# Fitting a nanobody to the helical face of 4-carboxymuconolactone decarboxylase

The site on this bacterial 4-carboxymuconolactone decarboxylase posed a mixed chemical problem. Its helices displayed aromatic and aliphatic side chains close to carboxylates, amides and hydroxyls, so a binder had to cover greasy surface without stranding polar groups. All structures and binding outcomes here came from computation, not from measurement.

Target sequence: MNTYYDPQDLAKFGTIGEDAPELWDKFLEYYGEVFKEGNLTTREKAIIALAVAHALQCPYCIDSYTQTCLEQGVNKEQMMEAIHVAAAIRGGATLVHGVQMKNVANKLEL

Starting nanobody: QVQLQESGGGLVQAGGSLKLSCTASGLTFSKYLMGWFRQIARKKREFVASIRSRSGYANYLDSVKGRFIISRDDAKNTLYLQMNSLKPEDTAVYYCAAGENFLAAYYAKSAQYWGQGTQVTVSS

This is the structural model for those sequences.
């Protein structure tokens, strides 16, 4: 299956580790541990990952975690709600900076 | 308890074929990315192939592309690797692996569950 981004480029991601192999190995181990079932289920972690992927605008993550969500039994409607949570947080982050615009404008009274 | 059990390894002449199987218990097979890795003596485990459950999308190591075919039967909790046109370079212990994060489909250190391995030896 081809997407907007070549999924097979993820197999080449390991070339990033060639110049710092110990850090790369620890990252891979950490990544694997984070996604194990723990206090949160694998389904809950998949939904969180999808929302984070959208907030960060990571195309490989979006493609991969959509598939993971489907594999975990998450449907399109549920995934869209997760995307809206990401959008709401990003939008809120933008709006809160408007406080600084208002502070400056009020100080200058122009 | 999660268990992965490989079978089907053995000795084969160059140009020959083998089919590896991996049966899984203690997990919901369809929730997992499944893959095959191999270890040549004194080297790190090398990615060979991986397959997703829902899409059936498969990835292959470039050197085995066109010769190896990964497949899965989620109803039987079984993963397969059909290995054709075998070369002496394919000699290794082959491991079945499972993970539910997308890096586990490509990188051994991100995989969550492992089998014990099955030896494949290709003679010239």
């Amino acid at each position: 299956m081809n997407t907007y981004y070549d999924p097979q480029d993820l197999a080449k991601f390991g070339t990033i580790g060639e110049d710092a192999p110990e850090l790369w190995d620890k990252f891979l181990e950490y990544y694997g541990e984070v996604f194990k079932e723990g206090n949160l289920t694998t389904r809950e972690k998949a939904i969180i990952a999808l929302a984070v992927a959208h907030a960060l605008q990571c195309p490989y993550c979006i493609d991969s975690y959509t598939q993971t969500c489907l594999e975990q039994g998450v449907n399109k409607e549920q995934m869209m709600e997760a995307i809206h949570v990401a959008a709401a947080i990003r939008g809120g982050a933008t709006l809160v900076h408007g406080v600084q615009m208002k502070n400056v404008a009020n100080k200058l009274e122009l | 308890q999660v268990q992965l059990q490989e079978s089907g390894g053995g000795l084969v002449q160059a140009g020959g074929s083998l089919k590896l199987s991996c049966t899984a218990s203690g997990l919901t097979f369809s929730k997992y990315l499944m893959g095959w890795f191999r270890q040549i003596a004194r080297k790190k485990r090398e990615f060979v192939a991986s397959i997703r459950s829902r899409s059936g999308y498969a990835n292959y190591l470039d050197s085995v592309k066109g010769r190896f075919i990964i497949s899965r039967d989620d109803a039987k909790n079984t993963l397969y690797l059909q290995m054709n046109s075998l070369k002496p370079e394919d000699t290794a212990v082959y491991y079945c692996a499972a993970g539910e994060n997308f890096l586990a489909a490509y990188y051994a250190k991100s995989a969550q569950y492992w089998g014990q391995g099955t030896q494949v030896t290709v003679s010239s």

Residues were numbered sequentially along each chain, with no antibody scheme. At the start, the binder's CDR3 lay across target L10, F13, W24, L28, Y31 and F35, while CDR2 met the more polar stretch from target S64 to E71. At each step a script made swaps in the working design, the best so far, and the variant was compared with it.

## The CDR2 arginine and the CDR3 core

Step 1, R52->F with S110->P, left the nanobody a far weaker predicted binder. Binder R52 had hydrogen-bonded to target S64, Q67 and T68 and formed a salt bridge with E71, while binder S110 had bonded to the target's L28 backbone. The variant could not be placed reliably. Phenylalanine offers neither charge nor hydrogen bonds, and proline restricts the backbone, so either could have been responsible.

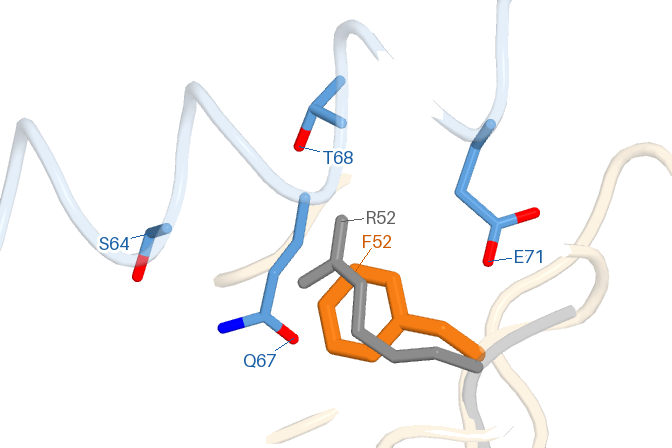
R52->F near target S64, Q67, T68 and E71, with the old side chain gray, the new one orange and target residues blue. Only one of the repeated predictions is pictured each time, with dashes for its possible hydrogen bonds; the text goes by what most predictions agree on, which may be fewer bonds.

In step 2, the E100->V, L103->F variant showed improved predicted binding. Binder V100 rested against target T42 as the glutamate had, but without a charge. Binder L103 had touched target F13 and Y31, whereas F103 reached W24, F27, L28 and Y31, suggesting that the ring filled this hydrophobic patch better. Binder F102 also gained contact with target Y60 and a backbone hydrogen bond to Y65. Neither swap was tested alone, and both entered the working design.

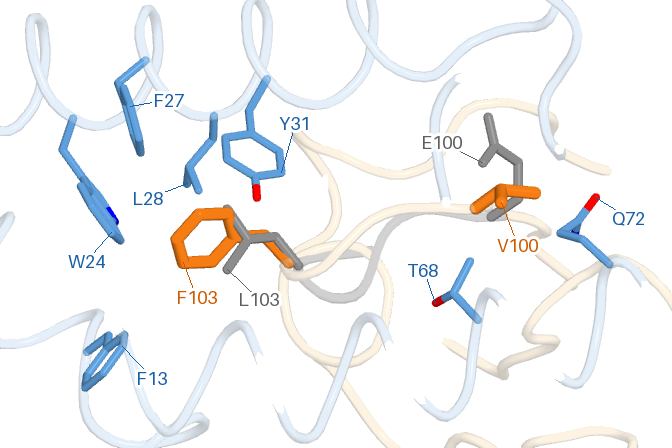
L103->F and E100->V, with target F13, W24, F27, L28 and Y31.

With Y32->D and F102->Y in step 3, predicted binding weakened sharply. Binder Y32 had only grazed target T42, but F102 had nestled among target L10, F13, Y31, Y60, S64 and Y65. No dependable complex emerged. The added hydroxyl may have suited that enclosure poorly, or the aspartate may have disturbed CDR1.

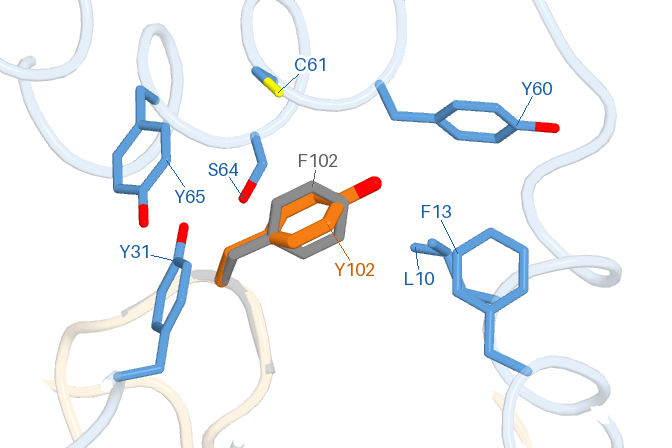
F102->Y among target L10, F13, Y31, Y60, S64 and Y65.

Step 4 combined Y57->R, F102->T and Y106->A, and one would have expected this variant to bind much more weakly than the working design. Binder Y57 had brushed target Q67, and Y106 had covered target L10 and A11. The variant's placement was uncertain, though shrinking the rings at both 102 and 106 plausibly removed too much nonpolar surface.

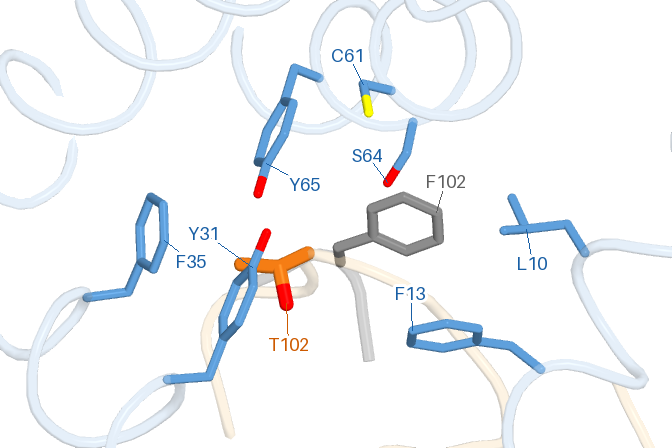
F102->T near target L10, F13, Y31, S64 and Y65.

## CDR2 and the interface rim

Step 5, R52->H with Y57->F, made the nanobody a weaker predicted binder. Binder H52 hydrogen-bonded to target Q67 and E71, but lacked the arginine's salt bridge and its bonds to S64 and T68. Binder F57 lost the faint touch on Q67, while binder Y113 gained contact with target K36. Histidine, shorter and mostly neutral, probably could not replace the arginine's network.

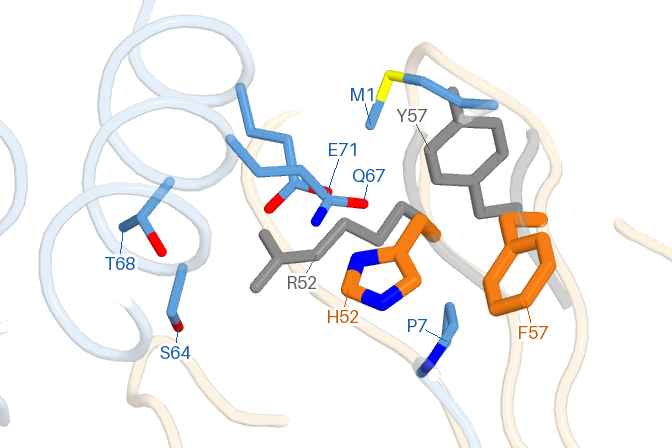
R52->H and Y57->F, with target P7, S64, Q67, T68 and E71.

The S55->G, Y106->F variant of step 6 showed essentially unchanged predicted binding and was not kept. Binder G55 gave up the serine's hydrogen bond to target Q67, while F106 covered target L10 and A11 as the tyrosine had. Unless the effects cancelled, neither hydroxyl mattered much.

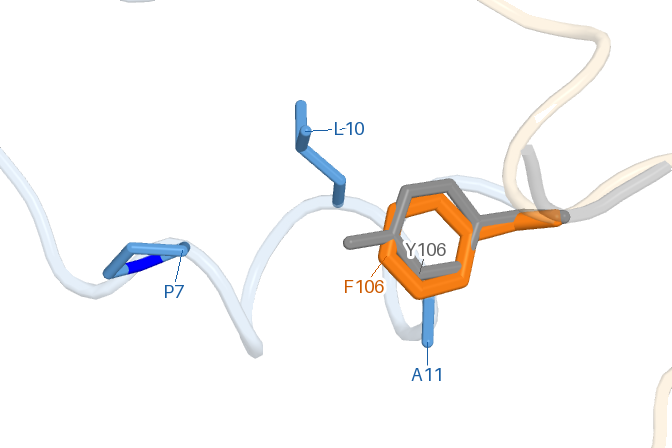
Y106->F beside target P7, L10 and A11.

With R52->H and R54->I in step 7, modelled binding weakened. Binder H52 touched target Q67 and hydrogen-bonded to E71, again without the salt bridge or the bonds to S64 and T68. Binder I54 stayed against target L70 and E71 but lost the arginine's bond to the L70 backbone. Histidine had now accompanied a loss with two different partners, making it the likelier cause.

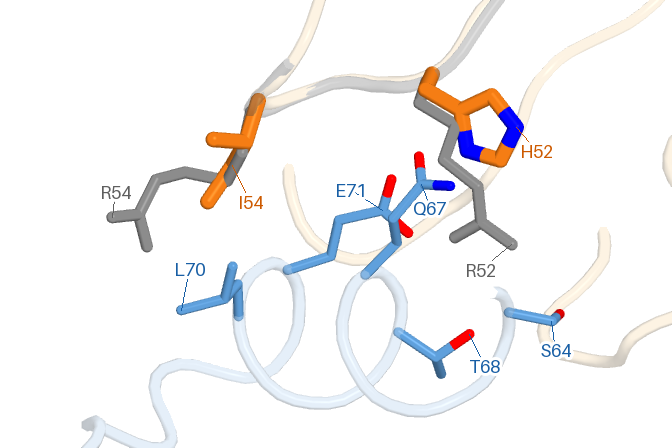
R52->H and R54->I facing target S64, Q67, T68, L70 and E71.

For step 8, S30->D with K109->R, one would have expected binding about as tight as the working design's, which stayed in place. Binder residue 30 only skimmed target E71 in either form. Binder K109 had formed a salt bridge with target E29; R109 bridged both D25 and E29 but lost contact with L28. Either cation seemed to suit this acidic edge.

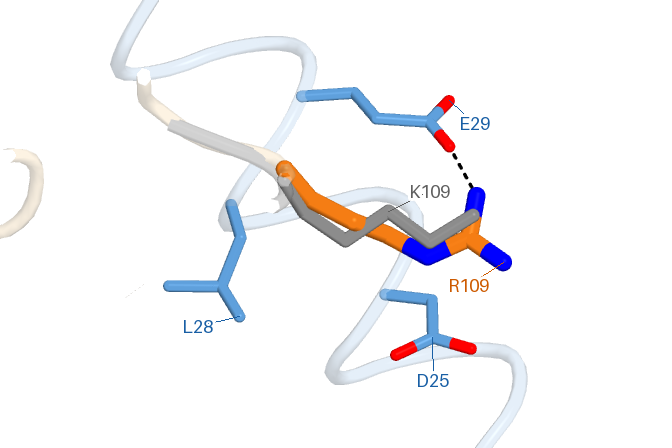
K109->R beside target D25, L28 and E29.

## The flanks of CDR3

Step 9, S53->D with Y107->V, left a far weaker predicted binder. Binder Y107 had hydrogen-bonded to the backbone of target L10, F13 and G14 and leaned on F13, G14 and L28. Binder S53 had sat at the fringe of target E71. The model found no convincing arrangement. Valine may have been too short, or the aspartate may have repelled E71.

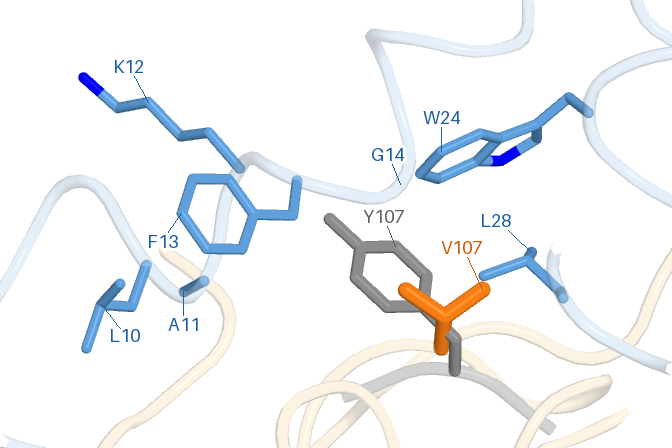
Y107->V near target L10, F13, G14, W24 and L28.

In step 10, the R52->K, Y107->W, K109->F variant showed greatly reduced predicted binding. Its position on the target was unresolved, and it had altered three polar anchors at once. Lysine at binder 52 kept the charge but not the branched donor group that had reached target S64 and T68. Tryptophan lacked the hydroxyl of binder Y107, and F109 could not pair with target E29. Their separate costs remained unknown.

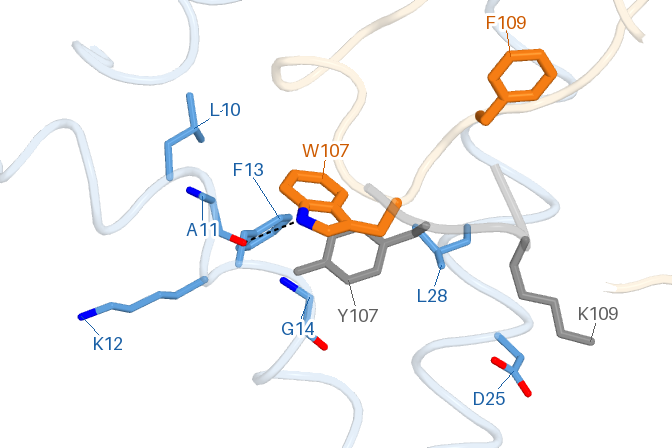
Y107->W and K109->F, with target L10, F13, G14, D25 and L28.

With Y32->D, S55->N and N101->Y in step 11, predicted binding fell steeply. Binder N101 had fitted against target Y31 and F35, S55 had bonded to target Q67, and Y32 had lain near target T42. No trustworthy structure resulted. Tyrosine may have crowded position 101, but Y32->D had also featured in step 3 and was equally suspect.

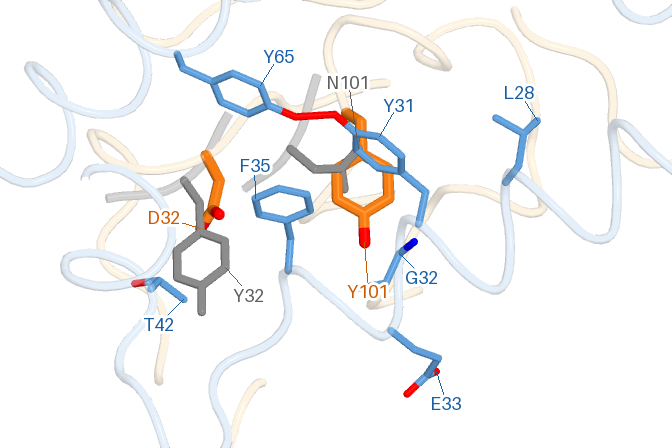
N101->Y and Y32->D, with target Y31, F35, T42 and Y65.

Step 12 brought R52->Y, F102->M and S110->T, a variant one would have expected to bind more weakly than the working design. Binder Y52 lay against target Q67 and E71 without the arginine's polar bonds. Binder M102 kept much of the ring's neighbourhood, adding target C61 but losing F13 and Y31. Binder T110 traded the bond to the target's L28 backbone for contact with L28 and G32.

Nearby, binder V100 gained target F35, F103 exchanged target W24 for L10, and Q112 lost its bond to the target's G32 backbone. The missing arginine fitted the earlier pattern, but was not isolated.

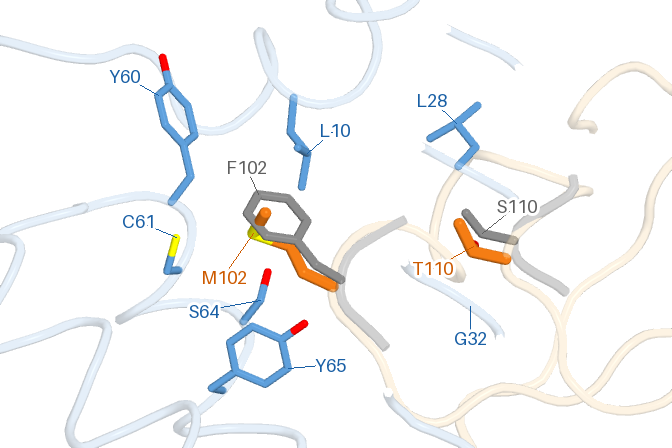
F102->M and S110->T, with target L10, L28, G32, Y60, C61 and Y65.

Step 13, Y107->L with S110->A, left an equally good predicted binder and was not carried forward. Binder L107 gave up the tyrosine's bonds to the target backbone and settled against target W24 and L28. Binder A110 lost the serine's hydrogen bond and only brushed target L28 and G32. Binder Q112 gained contact with G32, while framework K44 lost its salt bridge to target D25. The lost bonds therefore seemed dispensable, at least with leucine covering the hydrophobic patch.

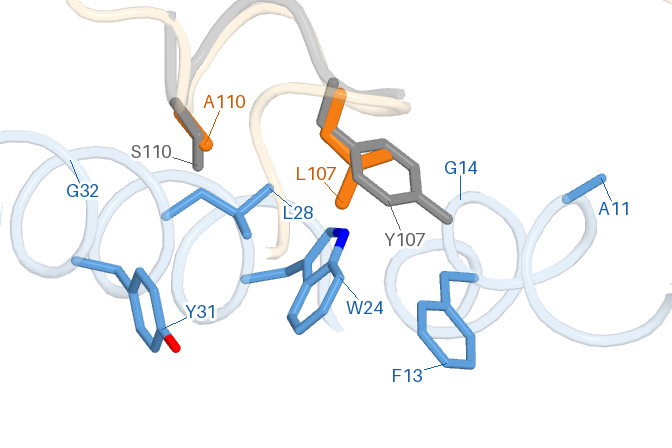
Y107->L and S110->A, with target F13, G14, W24, L28 and G32.

## The loop edges and the pocket by target Y31

The R54->V, Y106->R variant of step 14 showed improved predicted binding and became the working design. Binder V54 stayed against target L70 and E71 without the bond to the L70 backbone. Binder R106 lay on target L10 and A11, as the tyrosine had. These contacts did not explain the gain.

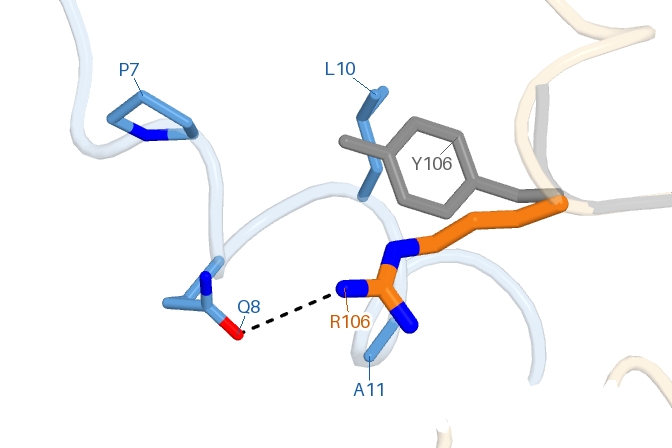
Y106->R beside target P7, Q8, L10 and A11.

With L33->V, G99->A and N101->T in step 15, predicted binding improved, and all three swaps were kept. Binder T101 retained the asparagine's contacts with target Y31 and F35, added Y65 and hydrogen-bonded to Y31. A methyl group paired with a hydroxyl plausibly suited this partly polar aromatic pocket. Binder V33 just reached target E71, and A99, like the glycine, had no consistent contact, so any help from them was probably indirect.

Binder R52 also gained bonds to target S64 and Q67 while losing T68, and binder F102 drew away from target F13 and Y31.

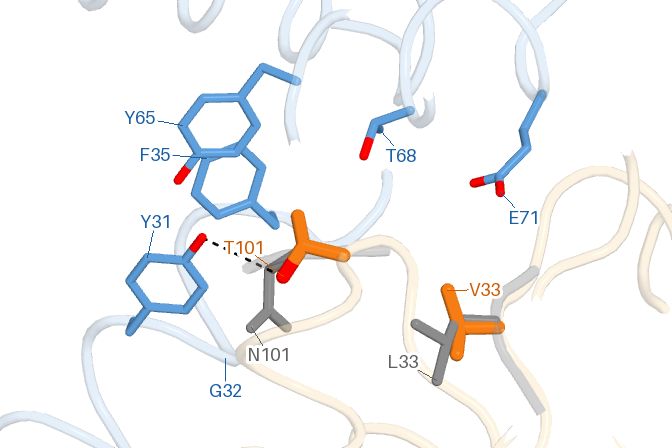
N101->T and L33->V, with target Y31, F35, Y65 and E71.

Step 16 introduced T101->M, Y107->W and S110->E, and one would have expected far weaker binding than the working design's. Binder M101 extended to target T68 but lost the hydrogen bond to Y31. Binder Y107 had by then rested on target W24 and L28, whereas W107 found no lasting contact. Binder E110 touched L28 as the serine had. The nanobody shifted, and its R52 lost the bonds to target S64 and close packing against E71. The bulkier side chains may have levered it out of place.

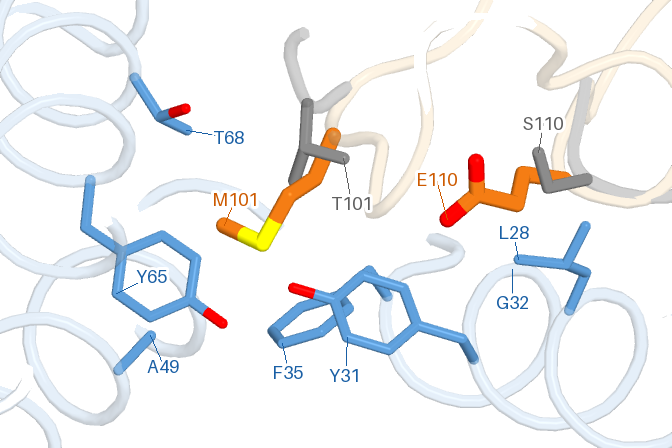
T101->M and S110->E, with target L28, Y31, F35, Y65 and T68.

Step 17, V54->P, F102->L and S110->D, left a much weaker predicted binder with no well-defined placement. Binder V54 had touched target E71 and S110 had touched target L28, while F102 by then only grazed target Y60 and S64. Lost contacts alone hardly explained the drop. Proline may have distorted CDR2, or aspartate may have clashed with the target's acidic edge.

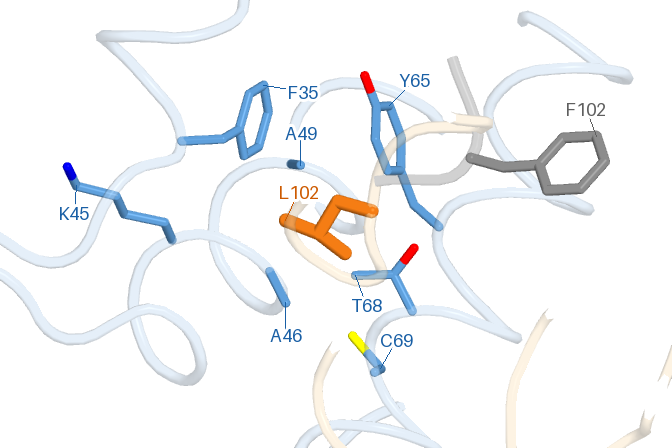
F102->L, with the variant overlaid on the earlier design's pose, near target F35, Y65, T68 and C69.

## What the target wanted

The best design came from step 15 and carried L33->V, R54->V, G99->A, E100->V, N101->T, L103->F and Y106->R. It was predicted to bind far better than the starting nanobody, though its modelled interface was only moderately confident.

Final nanobody: QVQLQESGGGLVQAGGSLKLSCTASGLTFSKYVMGWFRQIARKKREFVASIRSVSGYANYLDSVKGRFIISRDDAKNTLYLQMNSLKPEDTAVYYCAAAVTFFAARYAKSAQYWGQGTQVTVSS

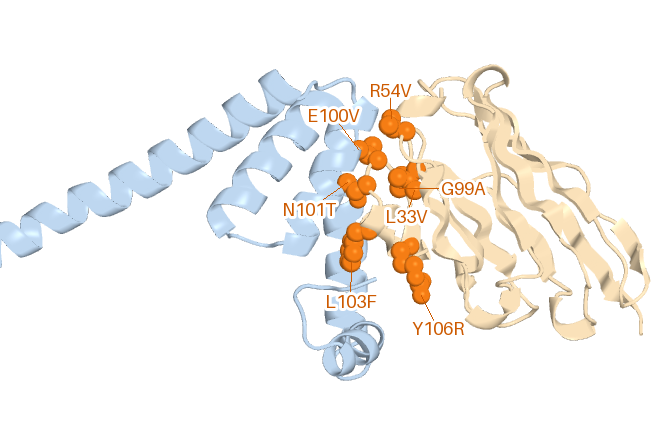
The final complex, with the target pale blue, the binder pale orange and side chains differing from the start as orange spheres.

The predictions favored a hydrophobic CDR3 core flanked by polar anchors. Binder F103 covered target W24, F27, L28 and Y31, compact T101 bonded to Y31 beside F35 and Y65, and V100 met T42. Tyrosine or leucine served at binder 107. On one flank, binder R52 engaged target S64, Q67 and E71, and every variant replacing it fared worse. On the other, lysine or arginine at binder 109 paired with target E29, while Q112 bonded to the G32 backbone. Binder positions 54, 55 and 106 allowed more freedom.

The predictions disfavored variants that replaced binder F102, despite its slight final contact, or that carried large residues at 101, valine or tryptophan at 107, aspartate at 32 or 53, proline at 54, or proline or an acid at 110. Every swap came in company, so these remained warnings about combinations more than verdicts on single residues.